# Side Chains at a Cupin Interface: Notes on a Minibinder

The target is a cupin type-2 domain-containing protein from an Alphaproteobacteria bacterium.

Target sequence: MADVGTKVIFEDDEVKVWNLIIDPGEASGMHTHGHNYFYYVVEGTNLEIHREDGTIDTVTMQPGDVVGGKEGSTHDAKNIGDTRFRNVLVEMKSS

Starting binder sequence: QSAPEKLVKRLKAIFKAIVRDIYEDYPDVPPERFAEQVRRLLAALREFYGGRGEAAEAVLSEFEGFIDRVARGEEDVEEYLRQ

Predicted starting complex, target first:
């Protein structure tokens, strides 16, 4: 199971912050989010999202987009566009 | 340390970490373009950390002021990151 991001840029007892960088033609890898999260898109692309149930969706990400997600979601994000995808993802360790 | 003080410290650390991360990836980007990226990210932080008390709101407003000064060429981002 892959990590939800490329590099941890901050962590304390309640939050974990990652950057994610996916070059054209690469993928994040299938990953499961262990916490509720949101991310902000720094550099956009066209992503192909492969979900655990086999569904596949295409999403166009623009700089400035904010995406929220829930603990337990599992997917793989594939960069099928021509530009690098970059986000900053915040995991909220609250419970 | 009180809960509001802990949140303020966390927000300051998160903001600095994000500024560092973006700044290191875009070393030659004009100040207005850099500020645009950080401002959009700050809006995301406000969406998820806003409404958590006056101390948190004040810090978020301080970040907005900081990045506005960066856009105008009135802040030294490298100096900020060295602190």
């Amino acid at each position: 199971m892959a990590d939800v991001g490329t590099k941890v840029i901050f962590e304390d007892d309640e939050v974990k912050v990652w950057n994610l960088i996916i070059d054209p033609g690469e993928a994040s890898g299938m990953h499961t989010h262990g916490h509720n999260y949101f991310y902000y898109v720094v550099e956009g692309t066209n992503l192909e999202i492969h979900r655990e149930d086999g569904t596949i969706d295409t999403v166009t990400m623009q700089p400035g987009d904010v995406v929220g997600g829930k603990e337990g979601s599992t997917h793989d994000a594939k960069n099928i566009g021509d530009t690098r995808f970059r986000n900053v993802l915040v995991e909220m360790k609250s419970s | 340390q009180s809960a509001p003080e802990k949140l303020v410290k966390r927000l300051k650390a998160i903001f600095k970490a994000i500024v560092r991360d973006i700044y290191e990836d875009y070393p030659d980007v004009p100040p207005e373009r850099f500020a645009e990226q950080v401002r959009r990210l700050l809006a995301a932080l406000r969406e998820f950390y806003g409404g958590r008390g006056e101390a948190a709101e004040a810090v978020l407003s301080e970040f907005e002021g900081f990045i506005d000064r960066v856009a105008r060429g009135e802040e030294d981002v490298e100096e900020y990151l060295r602190q």

No laboratory measurements lie behind these notes; the structures and the binding outcomes are all computed predictions.

## Helix 1 over V88, helix 2 over Y40

Trial 1 made the replacement I18Y in the starting design, the first parent. Upon I18Y, the complex with the target was predicted to form far less readily, so the parent stayed. I18 sits on the binder's helix 1, where it lay against the target's V88. With tyrosine there, no reliable placement of the binder emerged, so there were no new contacts to read. Tyrosine is larger than isoleucine and carries a polar hydroxyl, which may suit this greasy spot poorly.

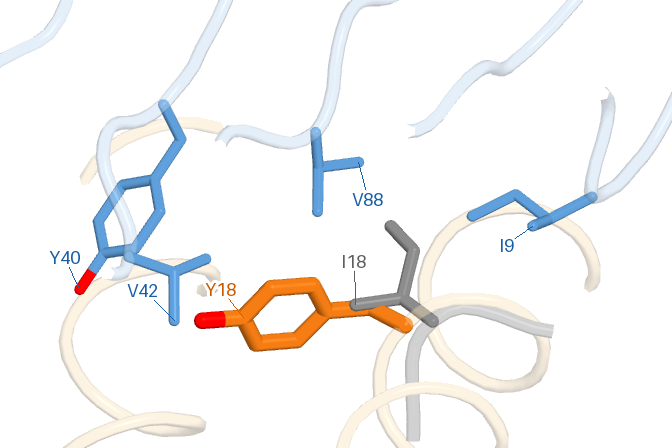
I18Y on the binder, with the target's I9, Y40, V42 and V88; the old side chain is gray, the new one orange and the target's residues blue. These views use one predicted model apiece and draw its polar contacts as dashes; the text counts only contacts that most of the models share.

Trial 2 made the replacement L41Y. In terms of binding the target, it presumably made the binder far inferior to the parent, which was kept. L41, on helix 2, rested on the target's Y40. Again the modelled complex was too uncertain to show what Y41 would touch, so the contacts cannot explain the result.

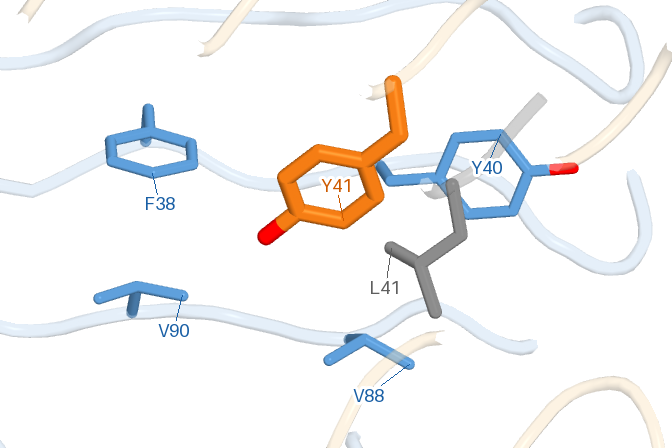
L41Y on the binder, with the target's F38, Y40, V88 and V90.

Trial 3 made the replacement Q37P. Predicted binding affinity turned out about unchanged, and the parent stayed. On helix 2, Q37 had bonded to the target's Y40 twice, through its backbone and through its side chain. P37 kept the backbone hydrogen bond and lost the other. The side-chain bond therefore probably contributed little.

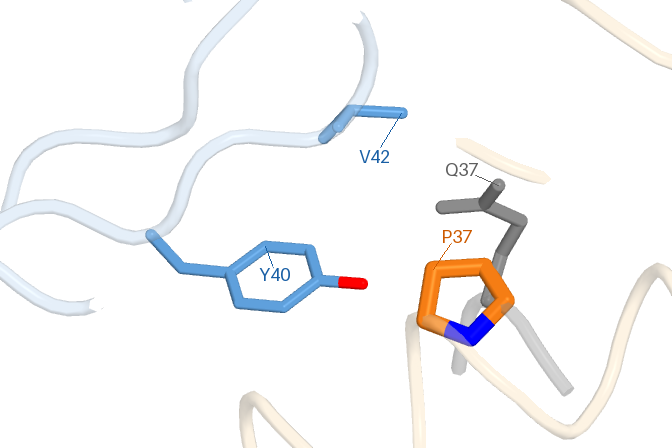
Q37P on the binder, with the target's Y40 and V42.

## Around V42, Y40 and F10

Trial 4 made the replacement I22L. Binding to the target was predicted, tentatively, to be much improved, and the I22L design became the new parent. In helix 1, I22 had only grazed the target's R86, whereas L22 settled against V42. Nearby, the binder's A17 now met the target's I9, and the binder's Y26 met R86. Both residues are hydrophobic and equal in size, so the gain probably came from leucine's different branching, which let it meet another hydrophobic side chain.

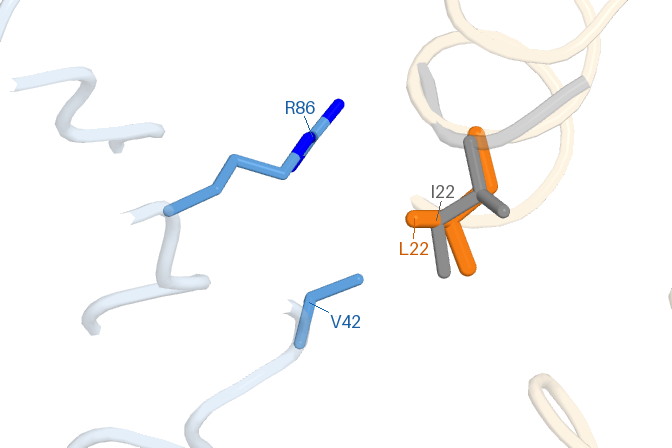
I22L on the binder, with the target's V42 and R86.

Trial 5 made the replacement L41Y again, now in the new parent. With it, the complex was expected to form far less readily, and the parent was retained. L41 had touched the target's Y40 and V88; Y41 touched V42 and V88 instead. Elsewhere, the binder's I14 lost V17 and its I18 lost V88. This time there was a pose to inspect, and it suggests that the bulkier, more polar tyrosine disturbed hydrophobic contacts that leucine had allowed.

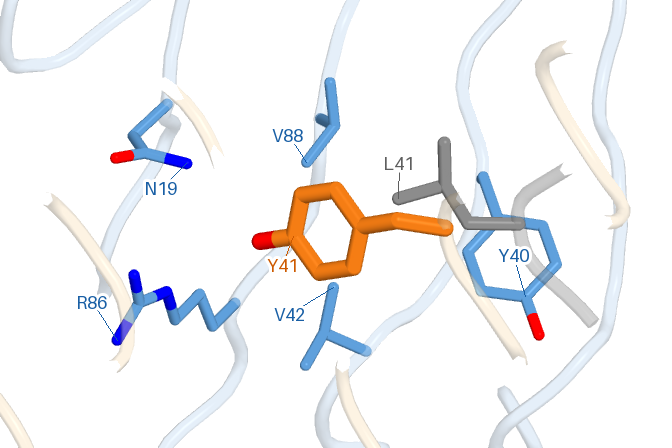
L41Y on the binder, with the target's N19, Y40, V42, R86 and V88.

Trial 6 made the replacement A13G. Upon A13G, the complex was predicted to form more readily, and this design became the parent. A13, on helix 1, had lain against the target's F10, while G13, with no side chain beyond a hydrogen, made only slight contact with it. A contact was lost and yet the prediction improved, so the listed contacts do not explain the gain.

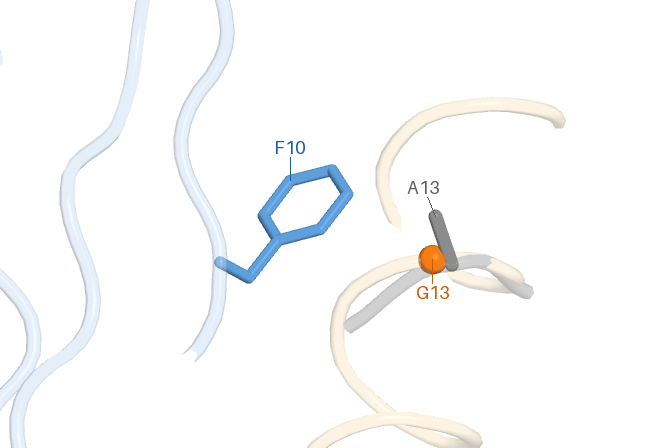
A13G on the binder, with the target's F10.

Trial 7 combined three replacements, A17I, D21F and L41Q. Together they presumably made the binder far inferior to the parent, which was kept. The binder also took up a different pose. I17 moved from the target's I9 to F10, and Q41 kept Y40 but lost V88. D21 had formed a salt bridge with the target's R86 and a hydrogen bond with N19; F21 lay among I9, F10, V17 and V88 instead. Phenylalanine has no charge to offer R86, which may have hurt, but the trial cannot divide the blame among the three.

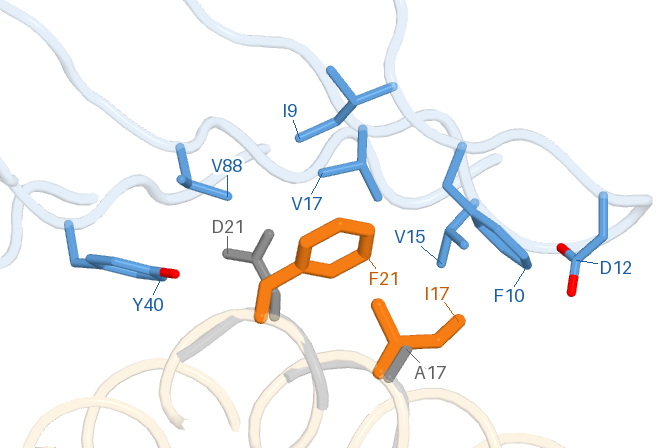
D21F and A17I on the binder, the old binder laid onto the new pose, with the target's I9, F10, D12, V15, V17, Y40 and V88.

## Y40 and the charged patch at R84 and R86

Trial 8 made the replacement Q37M. Predicted affinity came out about unchanged, and the parent stayed. In this parent, Q37 held the target's Y40 by a hydrogen bond. M37 cannot replace that bond with its side chain and came only lightly near Y40 and V42, while the binder's Y26 lost its contact with R86. As with proline, losing the glutamine side chain seemed to cost little.

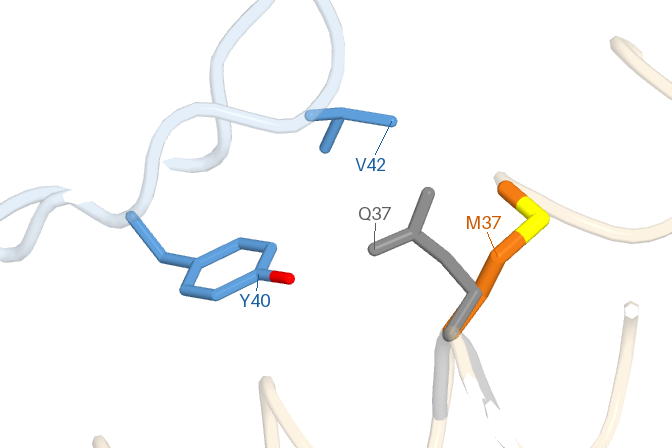
Q37M on the binder, with the target's Y40 and V42.

Trial 9 made the replacement D21A. Binding was predicted, tentatively, to be much reduced, and the parent was kept. D21, on helix 1, had bridged to the target's R86, bonded to N19 and lain against I9. A21 had only faint contact with I9, R86 and V88. The binder's I14 also shifted, gaining V90 but losing F10 and V17. Here the aspartate was changed alone, and the likeliest reason is the loss of a negative charge facing an arginine.

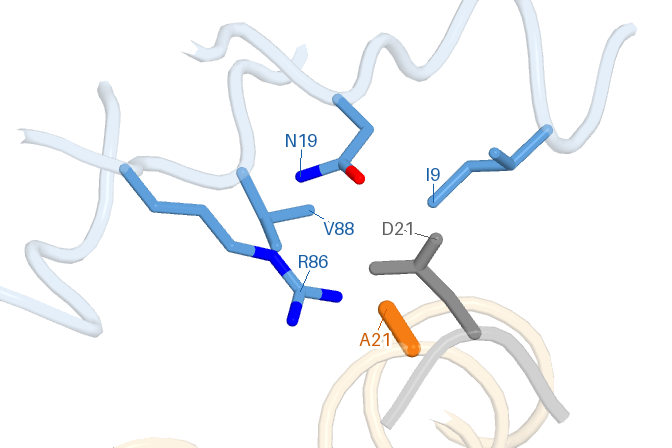
D21A on the binder, with the target's I9, N19, R86 and V88.

Trial 10 made the replacement D25Y. With it, the complex was expected to form far less readily, so the parent remained. D25, one helical turn beyond D21, had formed salt bridges with the target's R84 and R86, despite lying close to the like-charged E43. Y25 still rested on R86 but formed no salt bridge, and the binder's Y26 lost its hydrogen bond to R84. Neutral tyrosine probably could not make up for the missing charge.

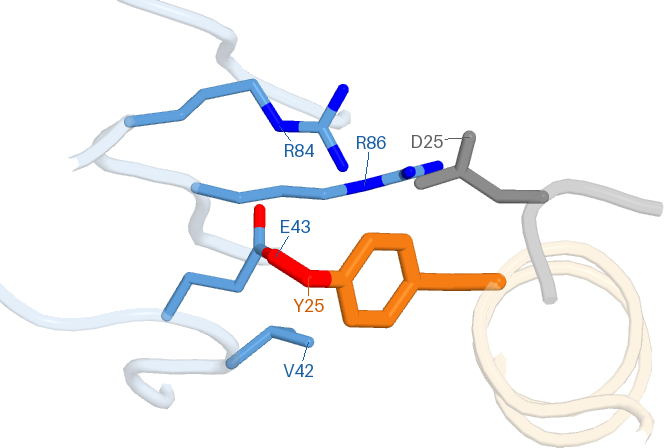
D25Y on the binder, with the target's V42, E43, R84 and R86.

## From F10 across to F38

Trial 11 made the replacement G13F. Upon G13F, the complex was predicted to form far less readily, and the parent stayed. F13 did gain a firm contact with the target's F10. Meanwhile the binder's R10 exchanged its salt bridge with D13 for one with E14, and A17 let go of I9. An added aromatic contact was evidently not enough, and the contacts do not settle why the drop was so large.

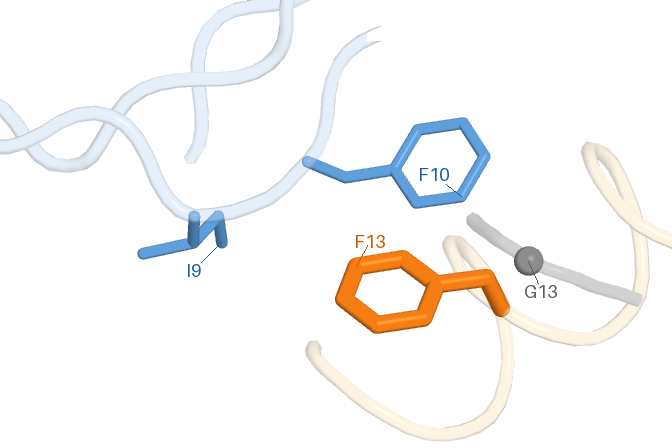
G13F on the binder, with the target's I9 and F10.

Trial 12 combined I18V, R40G and F48Y. Together they presumably made the binder superior to the parent, and the triple replacement was carried forward. V18 lay against the target's V88, which I18 had only grazed in this parent. G40 gave up most of R40's contact with Y40. Y48, on helix 2, stayed on F38 and M92, as expected of a side chain that keeps its aromatic ring. The binder's Q37 also regained a backbone hydrogen bond to Y40. None of the three can be credited separately.

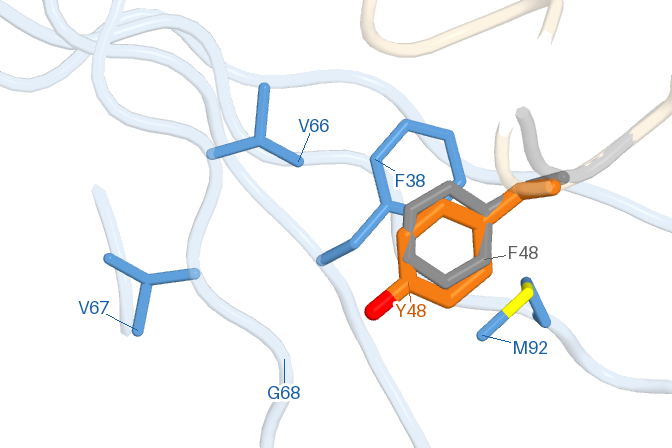
F48Y on the binder, with the target's F38, V66, V67, G68 and M92.

Trial 13 combined G13F, Y26F and L41W. Predicted affinity turned out much lower, and the parent was kept. F13 again met the target's F10, and W41 spread over F38 and Y40. Y26, in the loop after helix 1, had bonded to E43 and R84; F26, lacking the hydroxyl, kept only its contact with V42. That loss may have contributed, but G13F had already fared badly alone in an earlier parent, so the shares remain unknown.

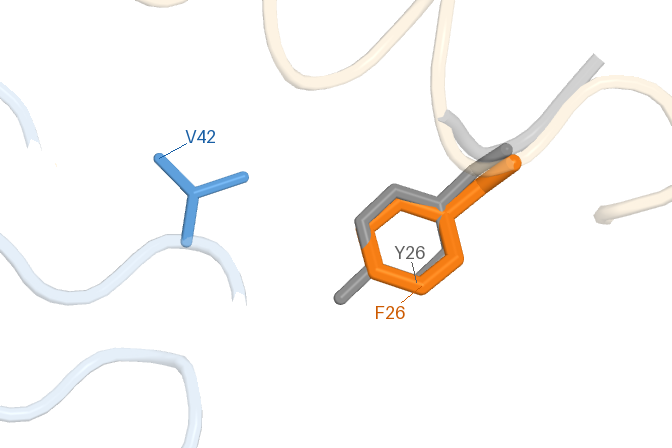
Y26F on the binder, the old binder laid onto the new pose, with the target's V42.

Trial 14 combined I14W, V18Y and Q37W. Binding was predicted, tentatively, to be much reduced, and the parent stayed. W14 kept the target's F10, V15 and V17 and added F38 and V90. Y18 still touched V88. W37 kept V42 but lost the backbone bond to Y40, and the binder's D25 lost its salt bridge with R84. More contact from larger side chains did not bring a better prediction. Tyrosine at position 18 had also done badly alone, though its share here is unclear.

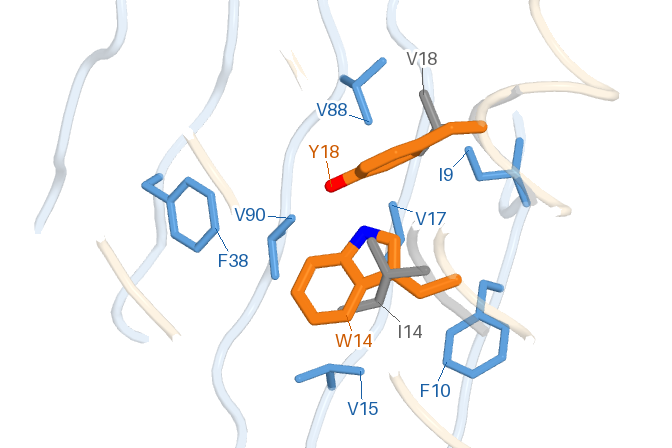
I14W and V18Y on the binder, with the target's I9, F10, V15, V17, F38, V88 and V90.

## The acidic loop and F10

Trial 15 made the replacement R10Y. With it, the complex was expected to form about as readily, so the parent stayed. R10, on helix 1, had formed salt bridges with the target's D12 and D13. Y10 lost them but still lay against E14 and V15, while the binder's K6 picked up a salt bridge with E14. That new attraction between opposite charges may have offset the loss.

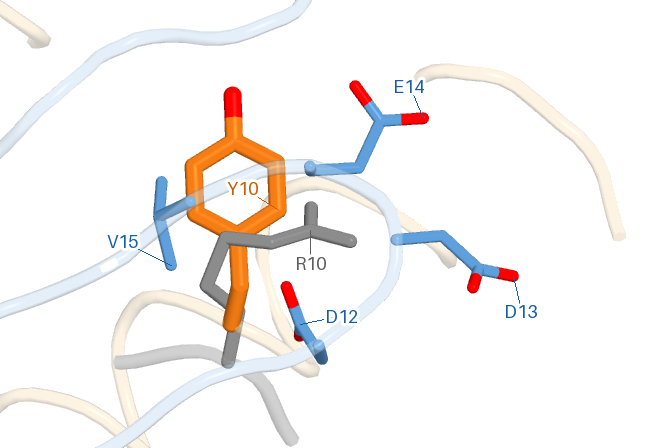
R10Y on the binder, with the target's D12, D13, E14 and V15.

Trial 16 made the replacement G13W. Upon G13W, the complex was predicted to form about as readily as before, and the parent was kept. W13 lay against the target's F10, where G13 had barely reached. The binder's I14 lost V17, and D25 exchanged R84 for K7 as a salt-bridge partner. These gains and losses may roughly cancel, though the contacts do not show why tryptophan was tolerated here when phenylalanine was not.

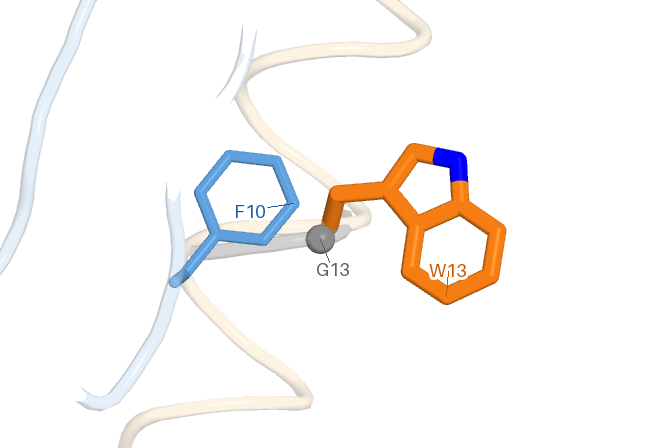
G13W on the binder, with the target's F10.

## The finished design

The overall best was the parent set in trial 12, carrying A13G, I18V, I22L, R40G and F48Y. It was predicted to bind far better than the starting design.

Final binder sequence: QSAPEKLVKRLKGIFKAVVRDLYEDYPDVPPERFAEQVRGLLAALREYYGGRGEAAEAVLSEFEGFIDRVARGEEDVEEYLRQ

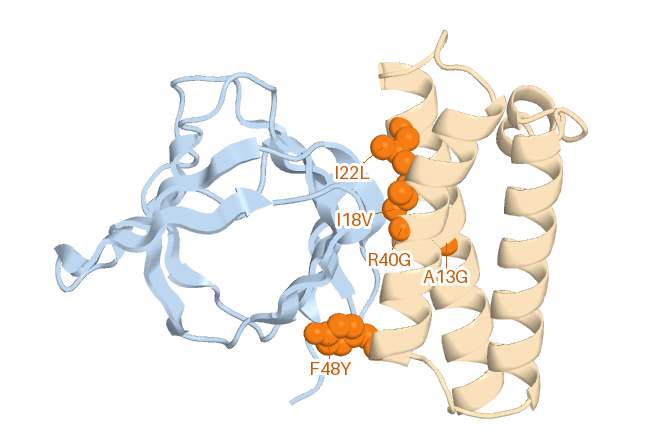
The whole final complex, with the target in pale blue, the binder in pale orange and the side chains that differ from the start as orange spheres.

## What this target wants from a binder

The predictions favor a hydrophobic core with acidic groups beside it. At position 22, leucine against the target's V42 was the clearest single gain. Position 18, facing V88, favors a compact aliphatic residue: valine was accepted within a winning set, while tyrosine failed alone. Position 41 favors leucine over Y40; tyrosine failed twice, and glutamine and tryptophan appeared only in losing combinations.

Near the target's R84 and R86, the predictions favor aspartate at positions 21 and 25. Neutral replacements there did badly, so that negative charge is worth keeping. Y26 may help through its hydroxyl, but it was never tested alone.

Other positions look more forgiving. Position 37 accepted proline and methionine, and position 10 accepted tyrosine despite the acidic loop opposite. At position 48, an aromatic residue facing F38 and M92 fits both versions seen. Position 13 favors glycine over alanine, with phenylalanine best avoided and tryptophan neutral, for reasons the contacts leave open. The broader caution is that added bulk or added contact does not by itself predict better binding.